The target is the type VI secretion system tube protein Hcp from Verrucomicrobiaceae.

Target sequence: MFDAYLKIDGIPGECEDKGHEQWIQLLSFSHGVAQLGTNLGGGGNRGSSGKAEHQHFSFTKYVDKASPKLNLHCSNGQNLKKVTVEVCRQVDSRIAYLTYTFEPCLVSSVQIGGSTQGDDRPVEQVSFNYTKVEWKYTEVSKDNTPGGDTMAHWDLSTNTGG

Starting minibinder: QSVEEILRAVDRDPGMPPVRVYRALKEALARVEREPFSRRELRRFRRLARRVRRRHPEAADNAEMLLAYIGRAERRQ

The predicted pose of the binder on its target:
């Protein structure tokens, strides 16, 4: 059981959860990286000529006050400076154990839908691509306190990371 | 309209409204991501994107992102 929250600098959502006020609460998300490229046998490291494929980050949310601005950015192509995603356990203190940071981002699609039969609110699906991504994992110890962090990043503009 | 035509139109119109520049750069980026282009074509796109970056400072971040994706496409060649 987890909660996921997304923050876009300059585009507030309606989340009221302590620690994530004005974030966008996510109903679902997905992202992936795959290596499809050439094995050059020990040449450079992660910055060599391999073909790492980065998926656009995709998520769903209820329609809220962020929706008009997301639609506008998708329509006009103006990028987003920074997007932060925090994944928190529902148990205990809502410690973020997985964090994505993307910068800059470009909204690639927004799709809104719903049914008046059984749905309380419309849901929208949003996707964006990015130039740089950072992943951070925070260990949660047996007594539910934050442990150490493990971090990595990738820069699509240079095809390098660490 | 070809990616080259899109980028040339932006490059040749320094007074183009920023929203039209953003849309053009977004379309070019989407095309570079999903379509194959020759190395010669990608070099032309890179040259034009750099000129757009200089001539349209409000869209410089968008042009940088397009340059990153052109570079990815070149490395896939």
């Amino acid at each position: 059981m987890f909660d996921a929250y997304l923050k876009i600098d300059g585009i507030p959502g309606e989340c009221e959860d302590k620690g994530h006020e004005q974030w966008i609460q996510l109903l679902s998300f997905s992202h992936g990286v795959a290596q499809l490229g050439t094995n050059l046998g020990g040449g450079g490291n992660r910055g060599s000529s391999g073909k790492a494929e980065h998926q656009h980050f995709s998520f769903t949310k209820y329609v809220d006050k962020a929706s008009p601005k997301l639609n506008l950015h998708c329509s006009n192509g103006q990028n987003l400076k920074k997007v932060t995603v925090e994944v928190c356990r529902q148990v205990d203190s809502r410690i973020a154990y997985l964090t994505y940071t993307f910068e800059p981002c470009l909204v690639s699609s927004v799709q809104i839908g719903g049914s008046t039969q059984g749905d309380d609110r419309p849901v929208e699906q949003v996707s964006f691509n990015y130039t740089k991504v950072e992943w951070k994992y925070t260990e949660v110890s047996k007594d539910n306190t934050p442990g150490g962090d493990t971090m990595a990043h990738w820069d699509l503009s240079t095809n390098t990371g660490g | 309209q070809s990616v080259e035509e899109i980028l040339r139109a932006v490059d040749r119109d320094p007074g183009m409204p920023p929203v039209r520049v953003y849309r053009a750069l977004k379309e070019a980026l989407a095309r570079v991501e999903r379509e194959p282009f020759s190395r010669r074509e990608l070099r032309r796109f890179r040259r034009l994107a750099r000129r757009v970056r200089r001539r349209h400072p409000e869209a410089a971040d968008n042009a940088e992102m397009l340059l990153a994706y052109i570079g990815r496409a070149e490395r896939r060649q």

None of these binders has been made or tested, so every structure and binding effect described here is a prediction.

## Design 1: E33Q

Under E33Q, predicted binding to the target is worse. In the binder's helix 2, E33 hydrogen-bonds to target H56. Glutamine keeps the size but drops the charge, and here it loses that bond and only grazes target N129. Further along the helix, binder V19 leaves target N76, and binder K26 loses its bond to the backbone of target V107. The starting design remains the running best.

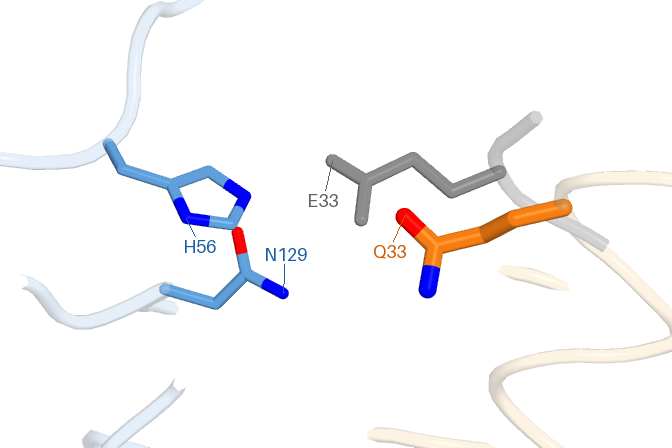
E33Q with target H56 and N129, showing the old side chain in gray, the new one in orange and the target's residues in blue. Here and below, any dashes link polar atoms that lie close in one sampled model; the text counts only contacts that most of the models share.

## Design 2: K26V

Should K26V be adopted, the target is expected to be held more weakly. Binder K26, in helix 2, lies against target G77 and L106 and hydrogen-bonds to the backbone of C74 and V107. Valine keeps the packing, but it is short and has no side-chain donor. Losing the backbone bonds probably explains the decline, along with the loss of binder E33's bond to target H56. The substitution is dropped.

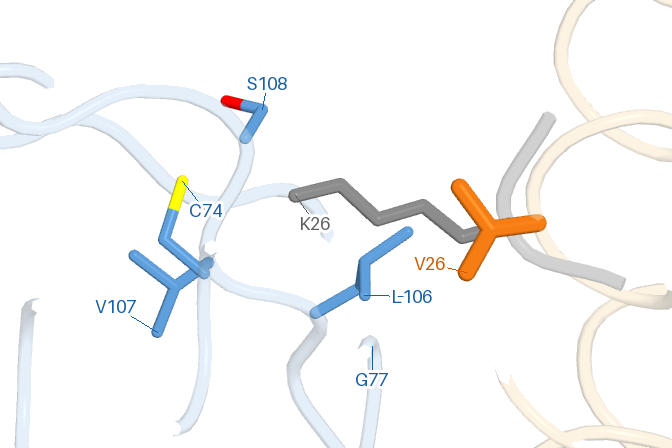
K26V with target C74, G77, L106, V107 and S108.

## Design 3: E33F

The bottom line on E33F is much poorer predicted binding. Phenylalanine cannot replace the glutamate's hydrogen bond to target H56, and it puts a bulky ring beside polar groups. That mismatch is a plausible cause, but no reliable bound structure emerges to confirm it. The running best is unchanged.

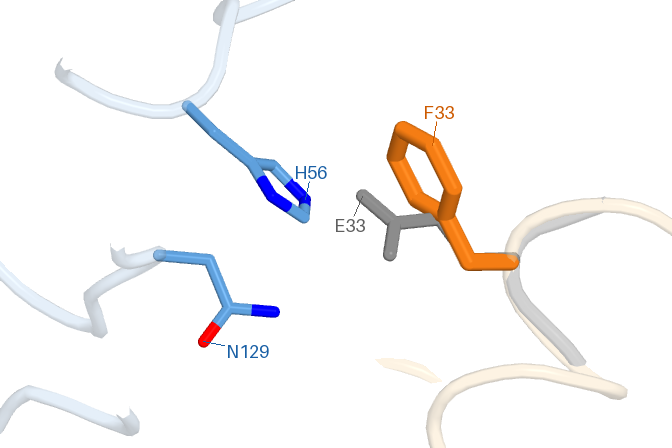
E33F laid onto the earlier design's pose, with target H56 and N129.

## Design 4: K26I and R75E

Under K26I and R75E together, modelled binding is far worse, and the binder cannot be placed with confidence. Isoleucine, like valine, cannot make K26's bonds to the target backbone. In helix 4, binder R75 hydrogen-bonds to the backbone of target L156 and rests on N159, and glutamate reverses its charge and removes its donors. Either substitution could contribute, and neither is kept.

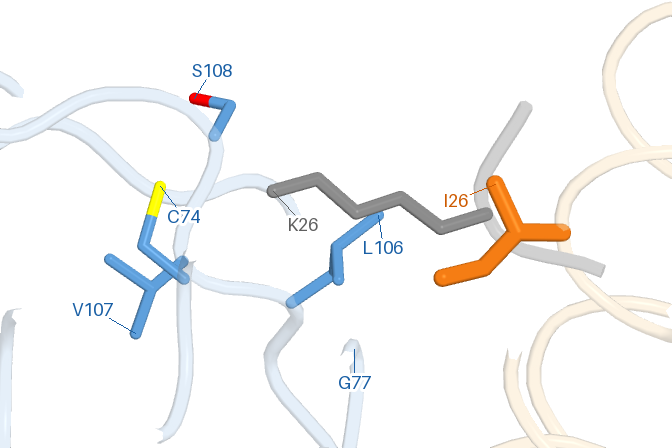
K26I with target C74, G77, L106, V107 and S108.

## Design 5: D61N

With D61N, the predicted hold on the target weakens. Binder D61, in helix 4, forms a salt bridge with target K81. The neutral asparagine gives this up, and a backbone hydrogen bond to target N79 appears instead. Binder N62 also gains a bond to N79, but the gains apparently do not make up for the charge pair. D61 stays.

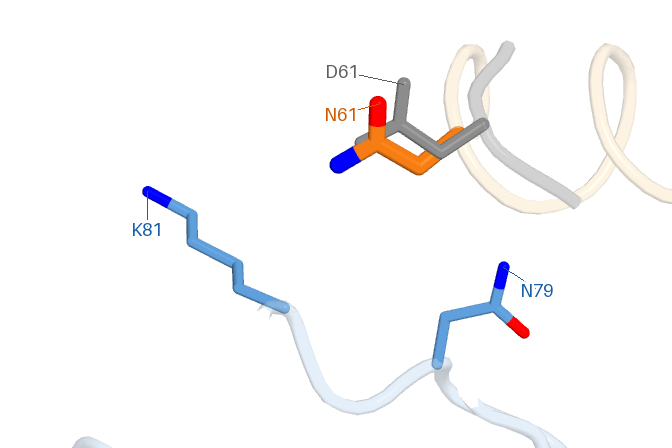
D61N with target N79 and K81.

## Design 6: R72M

For R72M, the computed result is improved binding. Binder R72, in helix 4, hydrogen-bonds to the backbone of target A52, pairs with E53 and packs against L156. Methionine retains only the L156 contact, while binder A68 now also reaches L156 and binder E64 settles against target S157.

A flexible, nonpolar side chain may suit the leucine and let the helix seat better, without the cost of stripping water from an arginine. Giving up a salt bridge therefore need not hurt. R72M is carried forward in the new running best.

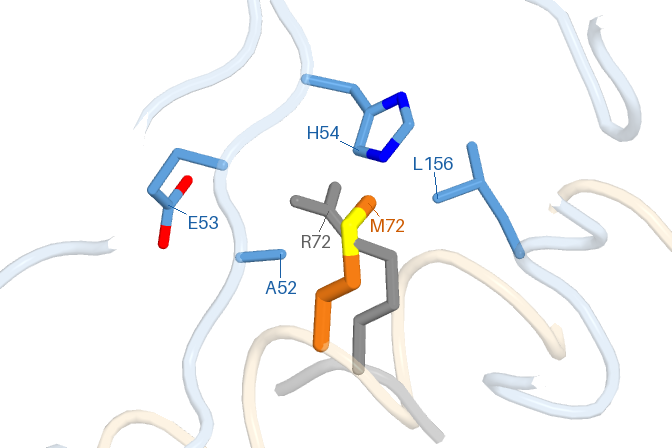
R72M with target A52, E53, H54 and L156.

## Design 7: Y69L

Under Y69L, binding is predicted to be much worse. The ring of binder Y69, in helix 4, packs against both target N129 and L156. Leucine only brushes N129 and misses L156, and binder E64 comes away from target S157. Hydrophobicity alone seems insufficient here, as the site probably needs the ring's reach and broad face. Y69 is retained.

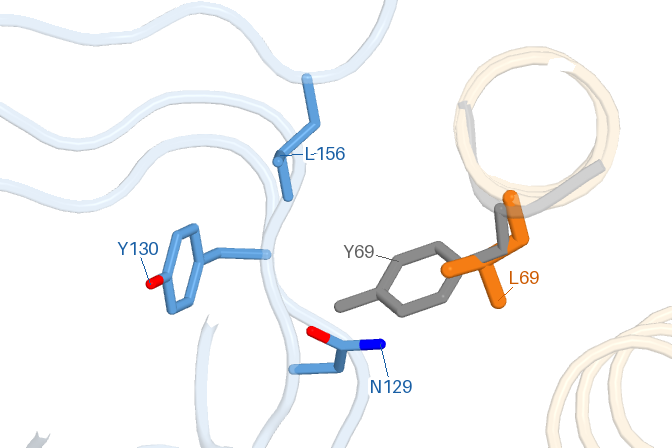
Y69L with target N129, Y130 and L156.

## Design 8: A68G

Should A68G be adopted, the target is expected to be held about equally tightly. The methyl group of binder A68 sits against target L156 and S157, and glycine leaves only a faint contact with them. Binder R75 meanwhile gains a hydrogen bond to target N159. Either the methyl adds little or that bond offsets its loss. With no clear gain, the running best keeps alanine.

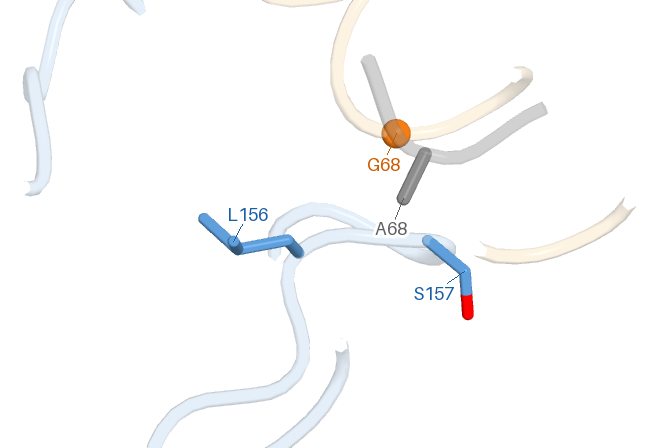
A68G with target L156 and S157.

## Design 9: A68L

The bottom line on A68L is far poorer predicted binding, with no dependable model of the complex. Alanine already touches target L156 and S157, so helix 4 runs close to the target here. Since glycine is tolerated, the likeliest explanation is that leucine has no room. It is not carried forward.

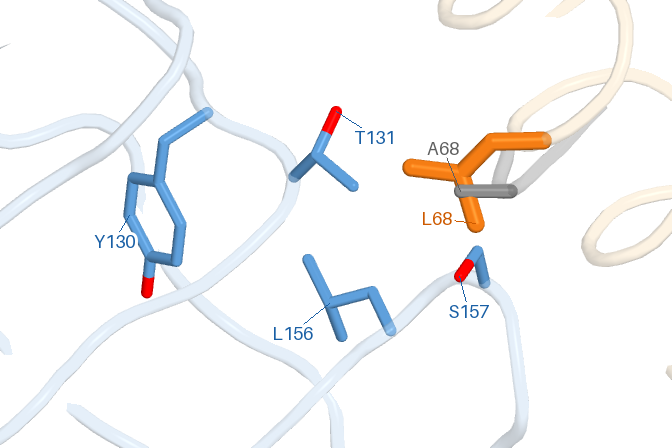
A68L with target Y130, T131, L156 and S157.

## Design 10: L29Q and R75Q

Under L29Q and R75Q, computed binding is far worse. Binder L29, in helix 2, lightly touches target L106 and N129, and glutamine does the same. At binder position 75, a hydrogen bond to target N159 replaces packing against it, and binder E64 loses contact with target S157. These modest shifts do not explain so large a decline, and the two substitutions cannot be separated. Both are dropped.

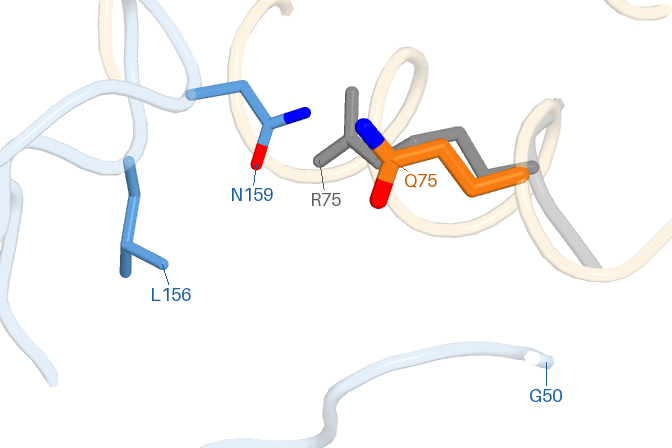
R75Q with target G50, L156 and N159.

## Design 11: E64Q and R76Y

With E64Q and R76Y, the modelled hold on the target is weaker. Binder E64 hydrogen-bonds to target S157, whereas glutamine finds no lasting partner. Binder R76, at the end of helix 4, has a salt bridge with target E53, which tyrosine trades for packing on K51 and a bond to the backbone of A52. With R72 already replaced, this remaining charge pair with E53 may matter, though the pair of substitutions does not isolate it. The running best stands.

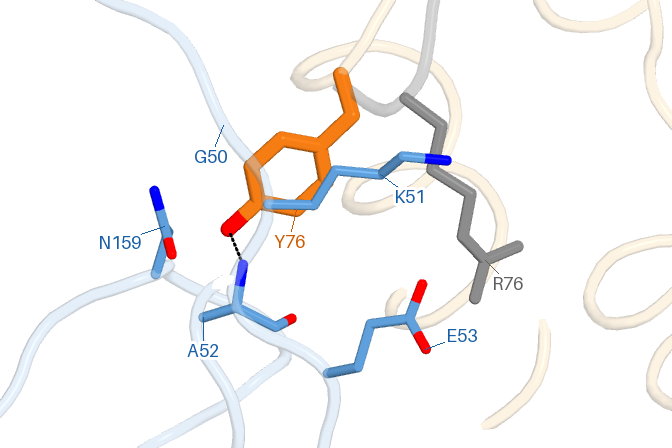
R76Y with target G50, K51, A52, E53 and N159.

## Design 12: R39K

For R39K, the verdict is that predicted binding is essentially unaffected. Binder R39, in helix 3, lies near the like charge of target R46. Lysine is still positive and makes no persistent contact with the target. The position seems peripheral, and arginine stays.

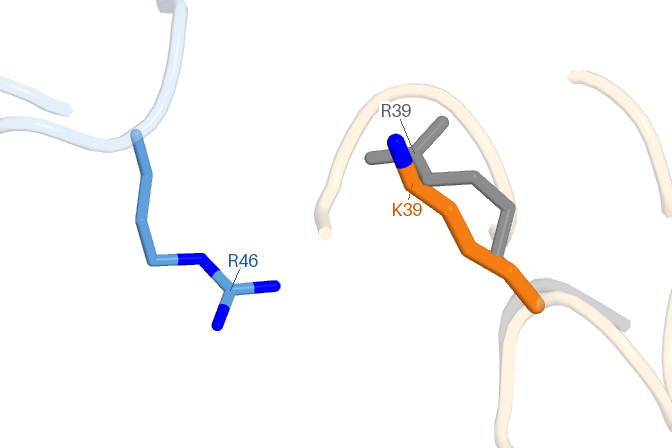
R39K with target R46.

## Design 13: R23Y and L29T

Under R23Y and L29T, predicted binding is much worse. Binder R23 packs against target N76, while tyrosine only skims S75 and N76. Threonine at binder position 29 loses leucine's light contact with target L106. Binder K26 also loses its bond to target V107, and in helix 4, M65 and E64 leave target P104 and S157 respectively.

The interface loosens along both helices. Threonine's weak preference for helices could play a part, but the cost cannot be assigned to either substitution. Neither is kept.

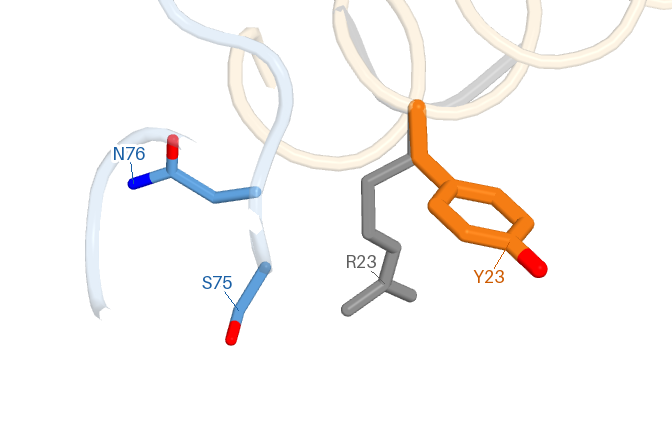
R23Y with target S75 and N76.

## Design 14: E33Q

Should E33Q be adopted now, with R72M in place, the target is predicted to be held more tightly. This time the glutamine keeps the hydrogen bond to target H56 and adds another to N129, as suits an amide that can both donate and accept. Binder L29 now packs against N129 and binder Y69 hydrogen-bonds to it, although K26 loses its bond to target V107.

Only R72M distinguishes this design from design 1, so it may shift the binder enough for glutamine to reach both partners. The value of a substitution depends on its background. E33Q joins the running best.

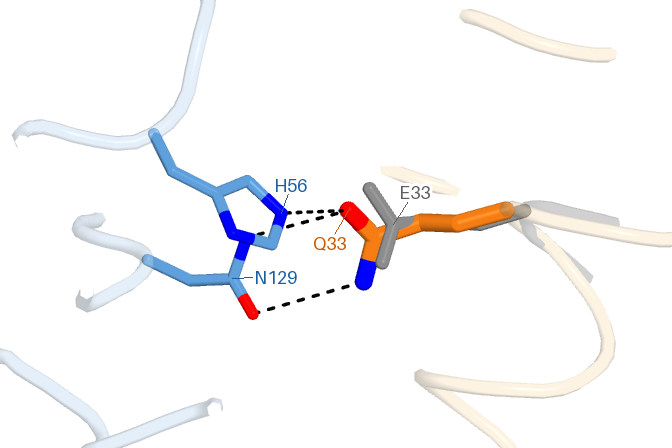
E33Q with target H56 and N129.

## Design 15: E64N

The bottom line on E64N is little change in expected binding. Binder E64 packs against target S157 and hydrogen-bonds to it, while the shorter asparagine scarcely reaches it. This contact appears dispensable, perhaps because water is an equally good partner for both side chains. That hints that R76Y is the costlier substitution in design 11, although the side chain at 64 and the background both differ. E64 stays.

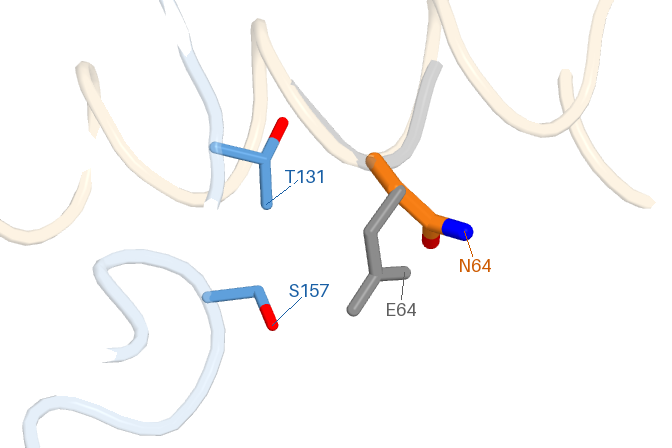
E64N with target T131 and S157.

## Design 16: Y22W and A60K

Under Y22W and A60K, modelled binding is better. Tryptophan at binder position 22, in helix 2, covers target G77 and Q78 as tyrosine does. Binder V19 packs against target N76 again, and binder E64 lets go of S157. Neither alanine nor lysine at binder position 60, in helix 4, has a stable target contact.

Glycine leaves the target backbone exposed, which could suit a broader ring. However, the lysine could act indirectly, so the credit belongs to the pair. Both enter the running best.

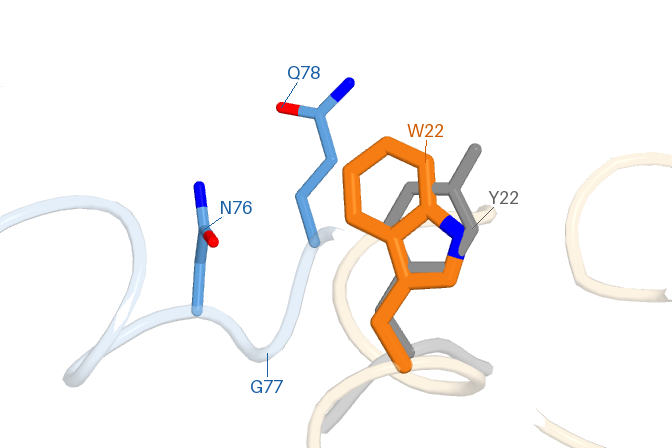
Y22W with target N76, G77 and Q78.

## Design 17: L29A

With L29A, the predicted hold on the target is far weaker. Binder L29 packs against target N129, which alanine does not reach. Binder Q33 also loses its bond to N129, and binder Y69 leaves target L156. Leucine may therefore brace its neighbours as well as touch the target. This would fit the large declines in designs 10 and 13, which also replace it. L29 is retained.

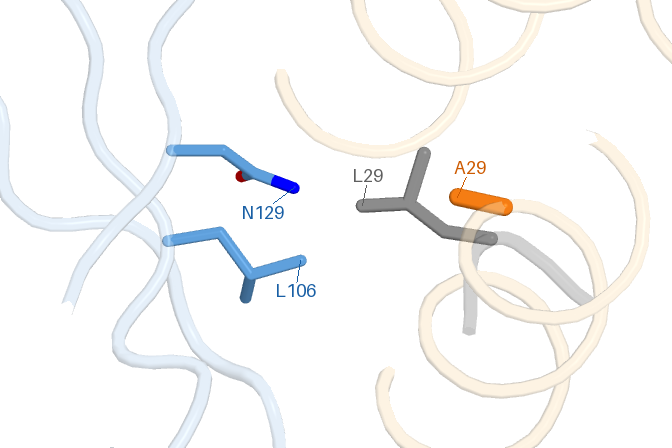
L29A with target L106 and N129.

## Design 18: A68F

For A68F, the computed result is much poorer binding, and no credible bound arrangement is found. Phenylalanine puts a rigid ring where binder A68 fits against target L156 and S157. With glycine tolerated and both larger side chains heavily penalized, a size limit is the simplest inference. The substitution is dropped.

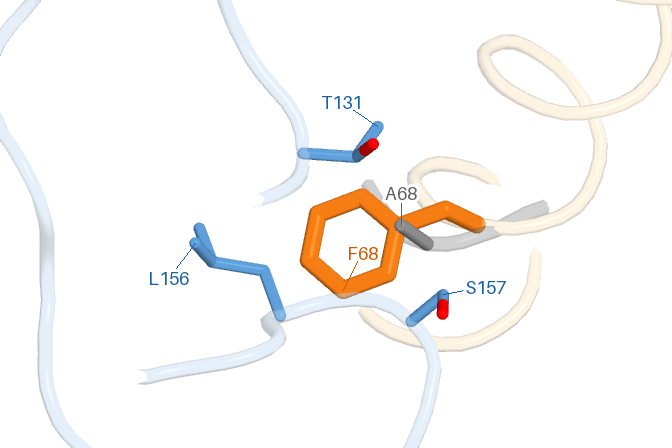
A68F with target T131, L156 and S157.

## The overall best design

Design 16, carrying Y22W, E33Q, A60K and R72M, is the overall best. It is predicted to bind far better than the starting design, and its interface is modelled with confidence.

Final sequence: QSVEEILRAVDRDPGMPPVRVWRALKEALARVQREPFSRRELRRFRRLARRVRRRHPEAKDNAEMLLAYIGMAERRQ

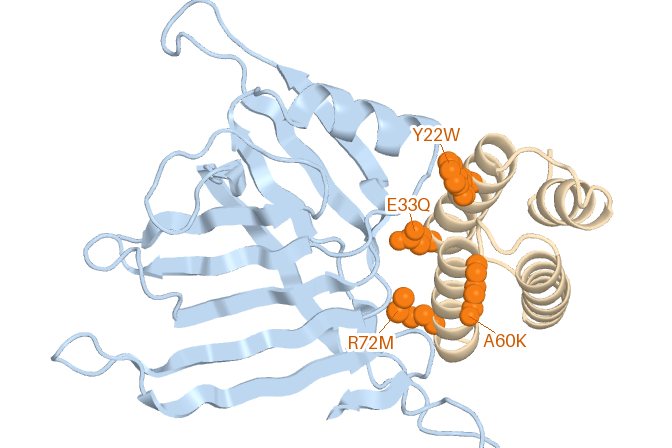
The final complex, with the target in pale blue, the binder in pale orange and the side chains that differ from the start as orange spheres.

## What this target wants from a binder

The predictions favor an interface carried by binder helices 2 and 4. On helix 2, they favor an aromatic ring at 22 over target G77 and Q78, a long donor such as lysine at 26 for the backbone of target C74, and leucine at 29 against target N129. Position 33 suits a polar side chain that reaches target H56, with glutamine preferred once R72M is present.

On helix 4, they favor aspartate over asparagine at 61, a very small residue at 68, tyrosine at 69 across target N129 and L156, and methionine over arginine at 72, although the methionine has no steady target contact in the final model. Binder M65 packs on target P104, C105, L106, N129 and Y130, and binder N62 bonds to target G77 and N79, but neither is varied. Keeping binder R23, R75 and R76 is the cautious choice, since they are only ever replaced alongside other substitutions. Positions 39 and 64 appear tolerant of conservative changes.

The predictions argue against bulk at 68, phenylalanine at 33, branched hydrophobic residues at 26, and shorter side chains at 29 or 69.